# Nanobody variants against the tail terminator

Tail terminator target: MSTVTLAAQAIAKAALTGVPVSSIVTNDPARFVRITRIGGPRERFLDRARILVECYGSKPSGSPDTGWSETAATTLADAFQAASSGGPWAGLWVTDWSPDSLSDYANPDYPKHARFQFTGTLFVLRS

Starting nanobody binder, numbered sequentially along its chain: EVQLLESGGGEVQPGGSLRLSCAASGFTFSDNSMSWYRQAPGKQREWVSVIFPNGVAFYAESVKGRFTISRDNAKNTLYLQMSSLRAEDTAVYYCAKRGLYSYGRYGYYWGQGTLVTVKP

All structures and binding outcomes here were computed rather than measured.

## 1. Position 58

The first variant changed F to L at position 58 in CDR2, where the phenylalanine lay against target A82, G86 and W89. Its predicted effect was to improve binding, and it replaced the starting design as the reference.

Leucine kept only the A82 contact, and binder F52 lost its packing against target T75. The smaller side chain may have fitted more easily, although the contacts alone did not explain the gain.

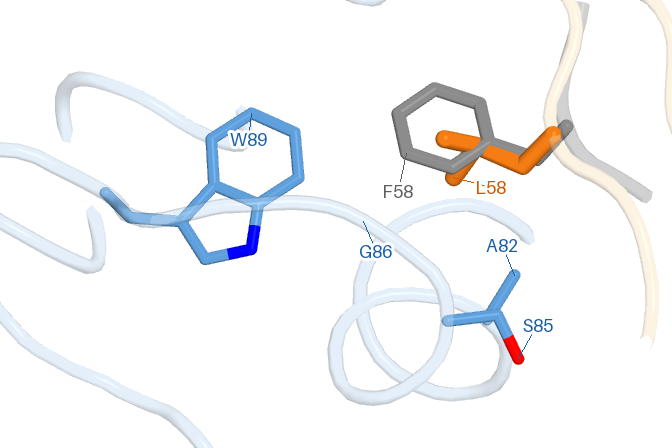
F to L at position 58, with the old side chain gray, the new one orange, and target A82, S85, G86 and W89 blue. Only one of the repeated predictions is pictured each time, with dashes for its possible hydrogen bonds; a bond that most other predictions lack is treated as absent in the text.

## 2. Positions 32 and 101

This variant combined N to Y at position 32 in CDR1 with Y to M at position 101 in CDR3. The asparagine had grazed target T71 and T74, while binder Y101 had rested on target F116. The pair seemed to leave predicted affinity higher, and both mutations entered the reference.

Binder Y32 packed against target E70 and T71 and hydrogen-bonded to E70, whereas M101 only brushed target L102. Tyrosine's longer reach plausibly helped, but neither mutation was tested alone.

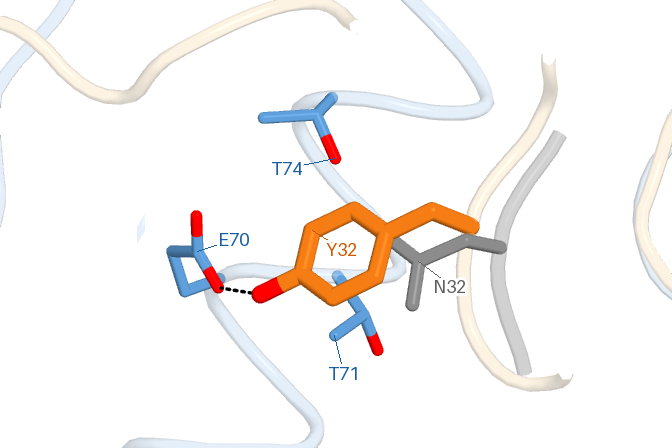
N to Y at position 32, beside target E70, T71 and T74.

## 3. Position 104

G to S at position 104 replaced a CDR3 glycine that made no consistent contact with the target. Judged against the reference, it conferred essentially no change in predicted binding and was not kept.

Serine found no partner either, and binder Y106 lost its packing against target L102, apparently at little cost.

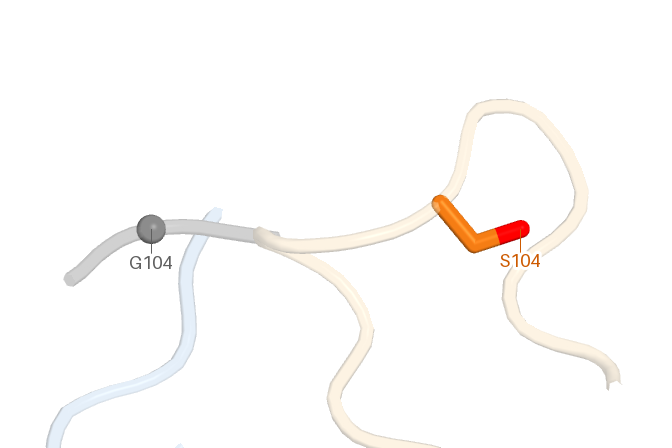
G to S at position 104, with the old binder laid onto the new pose and no target residue near enough to draw.

## 4. Position 54

N to G at position 54 altered a CDR2 residue that hydrogen-bonded to target T17 and the backbone of target A14 and A15. Predicted affinity fell, and the reference stood.

Glycine only skimmed A15 and T17. Other contacts came and went, including new packing of binder V56 against target A14, but evidently none made up for the asparagine's hydrogen bonds.

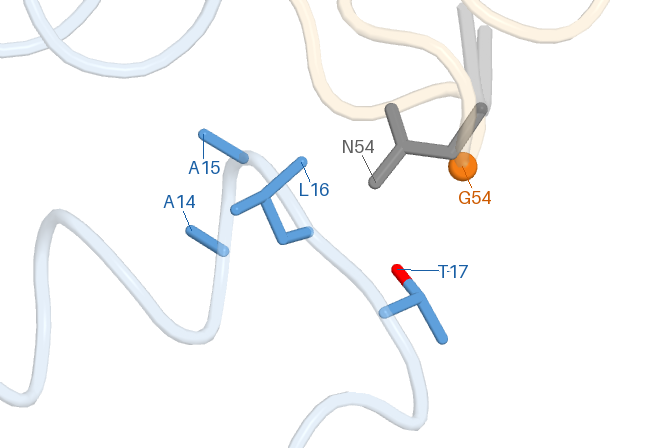
N to G at position 54, beside target A14, A15, L16 and T17.

## 5. Positions 58 and 104

L to F at position 58 was paired with G to A at position 104. The leucine had touched target A82, and the glycine had no regular partner. The computed effect was to reduce binding, so neither mutation was retained.

Phenylalanine contacted target A82 and W89, while alanine stayed unengaged. Given the first variant, phenylalanine was the likelier cause despite touching more of the target.

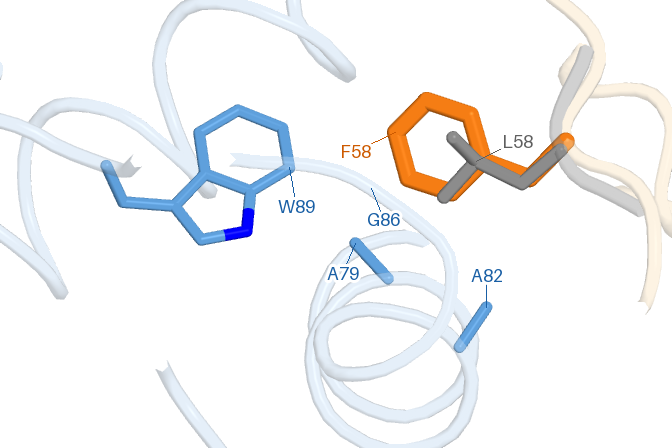
L to F at position 58, beside target A79, A82, G86 and W89.

## 6. Position 99

G to I at position 99 changed a CDR3 residue with no lasting target contact. It appeared to leave predicted affinity far lower, and the reference kept glycine.

The complex could not be modelled with confidence. A branched side chain may have crowded the loop or restricted its backbone beside binder R98.

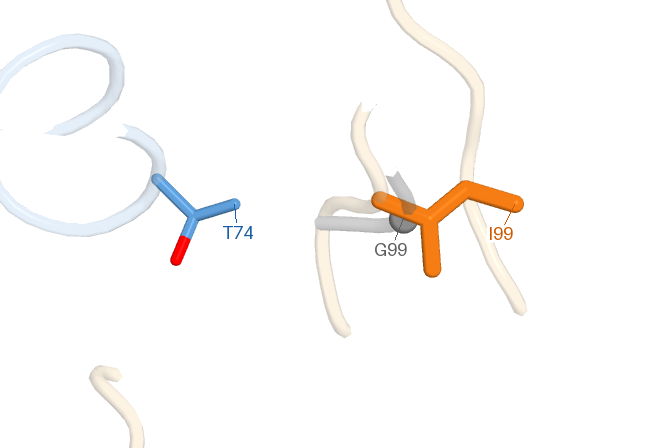
G to I at position 99, beside target T74.

## 7. Position 33

S to W at position 33 replaced a CDR1 serine that nestled against target D78 and hydrogen-bonded to it. Against the reference, this conferred greatly diminished predicted binding and was dropped.

Tryptophan spread over target T75, D78, A79 and A82 without that bond. The binder shifted, and its framework W47 lost contact with target A82. The site probably suited a small hydrogen-bond donor better than a bulky ring.

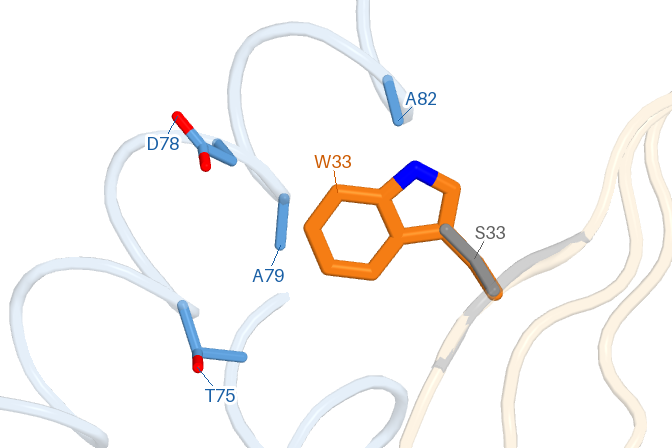
S to W at position 33, with the old binder laid onto the new pose, beside target T75, D78, A79 and A82.

## 8. Position 99

G to M at position 99 put a flexible, unbranched side chain in place of the noncontacting CDR3 glycine. Modelled affinity fell sharply, leaving the reference unchanged.

Methionine made no stable target contact, although binder Y106 gained one with target F118. Since isoleucine had also fared badly, the loop probably needed glycine's small size or backbone freedom.

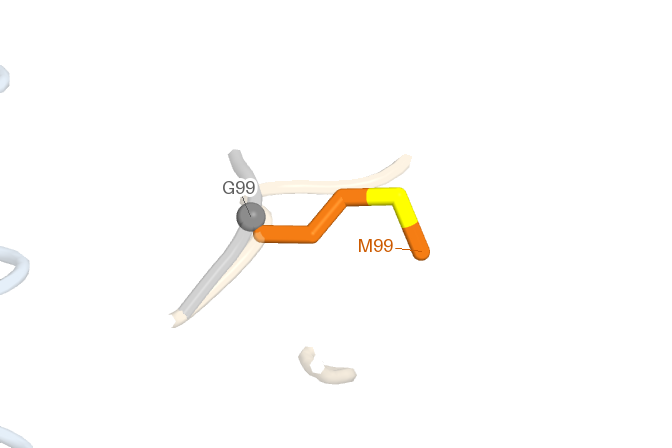
G to M at position 99, with no target residue near enough to draw.

## 9. Position 59

Y to K at position 59 exchanged a CDR2 tyrosine that lightly touched target S85. It did essentially nothing to predicted binding and was not adopted.

Lysine touched S85 just as lightly, and binder M101 gained packing against target L102. Position 59 seemed peripheral enough to accept either a ring or a charge.

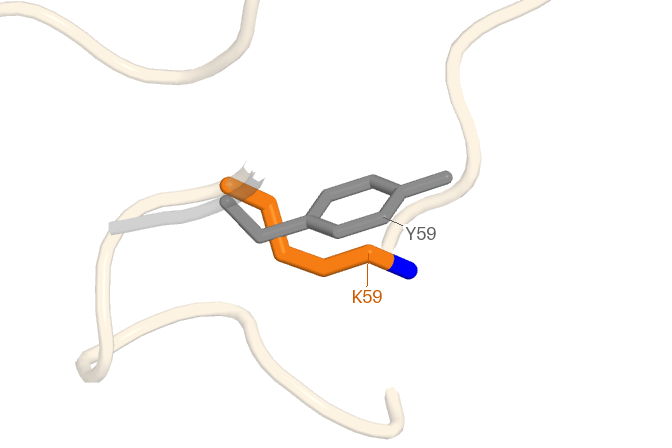
Y to K at position 59, with no target residue within drawing range.

## 10. Position 103

Y to E at position 103 replaced a CDR3 tyrosine that had no settled partner on the target. It seemed to leave computed affinity higher, and this variant became the reference.

Glutamate had no partner either, but its neighbors changed. Binder M101 packed against target L102 as binder Y106 withdrew from it, and the M101 backbone hydrogen-bonded to target E70. Binder Y32 also gained a hydrogen bond to target T71. The benefit was probably indirect, arising from the loop's shape.

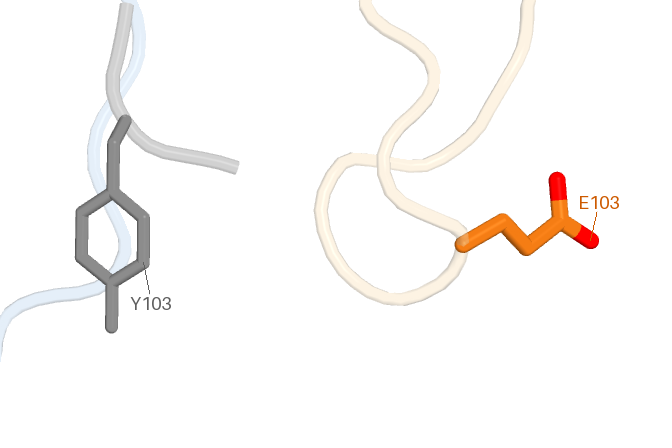
Y to E at position 103, with the old binder laid onto the new pose and no target residue near enough to draw.

## 11. Positions 102 and 105

This CDR3 variant carried S to R at position 102 and R to F at position 105. The serine had hydrogen-bonded to target E70 through both backbone and side chain, while binder R105 had no persistent contact. Together they conferred no appreciable change in predicted binding, and the reference stood.

Binder R102 lost the E70 bonds, but F105 settled against target A73, T74, A77 and L102. New hydrophobic packing may have offset the polar loss.

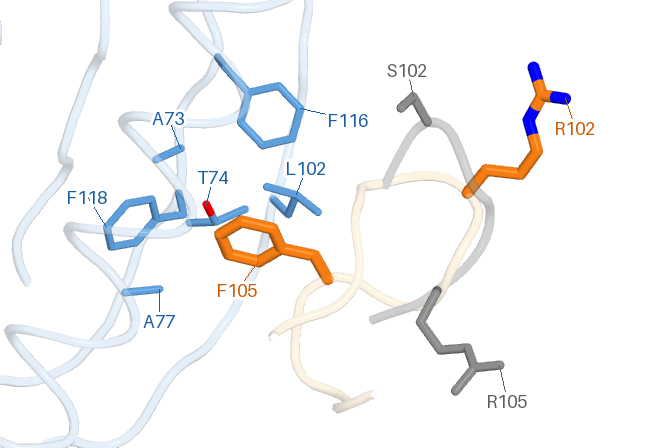
S to R at position 102 and R to F at position 105, with the old binder laid onto the new pose, beside target A73, T74, A77 and L102.

## 12. Positions 98 and 108

R to K at position 98 accompanied Y to N at position 108, both in CDR3. The arginine had packed along target T74, A77 and D78, formed a salt bridge with D78 and hydrogen-bonded to Q81. The tyrosine had also hydrogen-bonded to D78. The predicted effect was to reduce binding severely, and both mutations were discarded.

No reliable pose emerged. Lysine kept the charge but lacked arginine's broad hydrogen-bonding group, and asparagine lacked tyrosine's reach. Either or both could have been responsible.

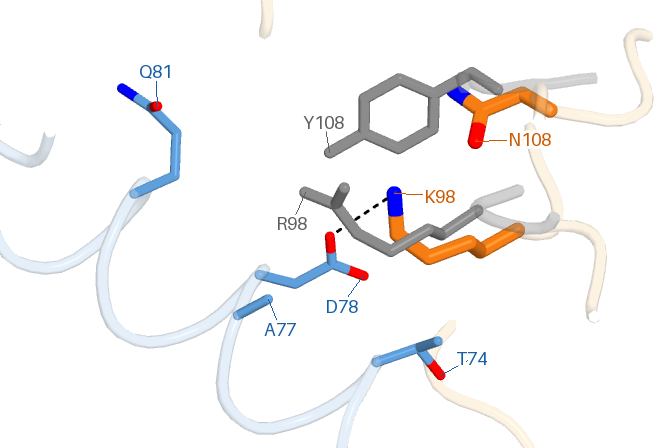
R to K at position 98 and Y to N at position 108, beside target T74, A77, D78 and Q81.

## 13. Positions 100 and 102

L to I at position 100 and S to T at position 102 altered CDR3 residues that met target E70 through packing and hydrogen bonds, respectively. They appeared to leave predicted affinity lower and were not kept.

Isoleucine still packed against E70, but threonine lost the bonds, and binder Y32 lost its bond to target T71. Unlike variant 11, this one had no new phenylalanine to compensate, which might explain the decline, though isoleucine could also have contributed.

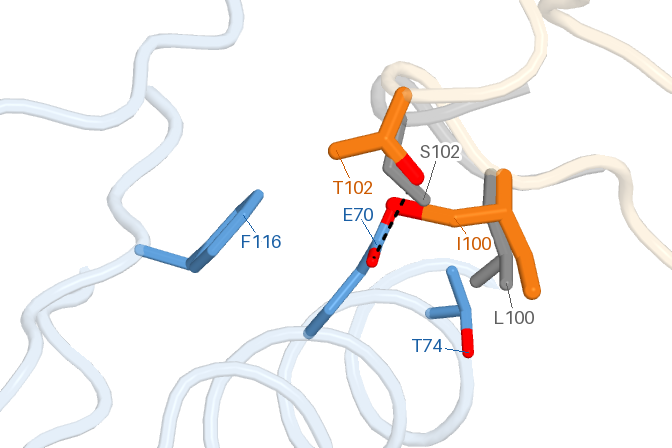
L to I at position 100 and S to T at position 102, beside target E70, T74 and F116.

## 14. Positions 31 and 50

D to N at position 31 in CDR1 came with V to R at position 50 in CDR2. The aspartate had grazed target T71 and T75, and the valine target D78 and A82. Predicted affinity fell steeply, and the reference was retained.

The binder's placement was too uncertain to assign contacts. Arginine may have been too large for the space despite the nearby negative charge, but its effect was not isolated.

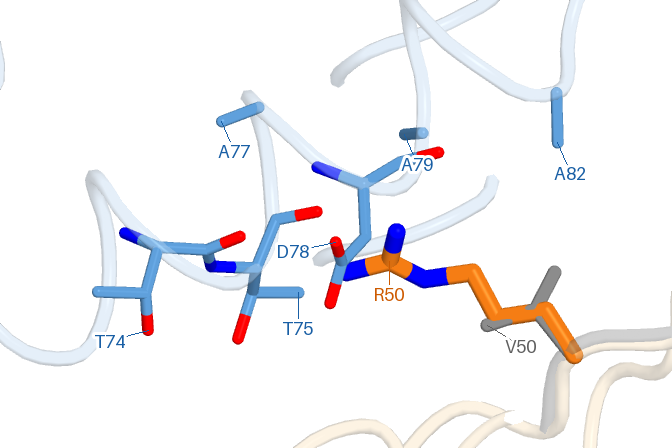
V to R at position 50, laid onto the earlier design's pose, beside target residues including T75, D78 and A82.

## 15. Position 98

R to H at position 98 replaced only the arginine that engaged target T74, A77, D78 and Q81. Judged against the reference, it conferred much weaker predicted binding and was set aside.

Histidine held no contact, the pose moved, and hydrogen bonds from binder Y32 to target T71 and binder Y37 to target Q81 disappeared. Shorter and mostly uncharged, histidine presumably could not sustain the salt bridge.

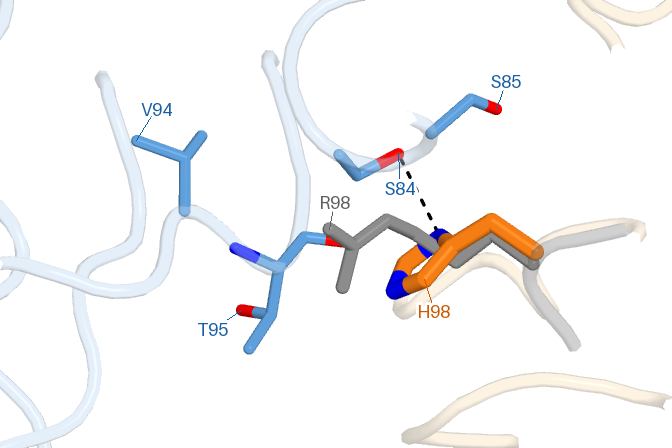
R to H at position 98, with the old binder laid onto the new pose, beside target S84, S85, V94 and T95.

## What the predictions favored

Variant 10 was best overall, with predicted binding far better than the start. It carried N to Y at position 32, F to L at position 58, Y to M at position 101 and Y to E at position 103.

Final sequence: EVQLLESGGGEVQPGGSLRLSCAASGFTFSDYSMSWYRQAPGKQREWVSVIFPNGVALYAESVKGRFTISRDNAKNTLYLQMSSLRAEDTAVYYCAKRGLMSEGRYGYYWGQGTLVTVKP

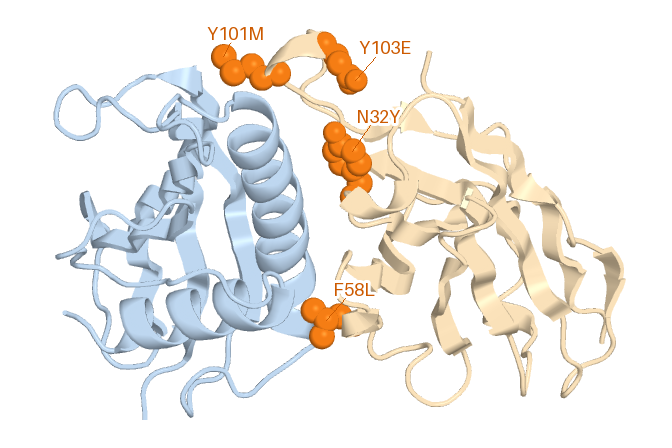
The final complex, with the target pale blue, the binder pale orange and side chains that differ from the start as orange spheres.

The predictions favored a binder that surrounded target D78 with polar partners: arginine at 98, a small serine at 33 and tyrosine at 108. Binder W47, F52 and L58 supplied hydrophobic packing over an alanine-rich surface, with leucine preferred to phenylalanine at 58. The amide of binder N54 held the target's A14 to T17 stretch, while binder Y32, L100, M101 and S102 engaged target E70 and T71, apparently helped by glutamate at 103.

They argued against bulk at binder positions 33 and 99, removing the amide at 54, replacing the arginine at 98 and, less certainly, placing arginine at 50 or giving up the hydrogen bonds at 102 without compensation.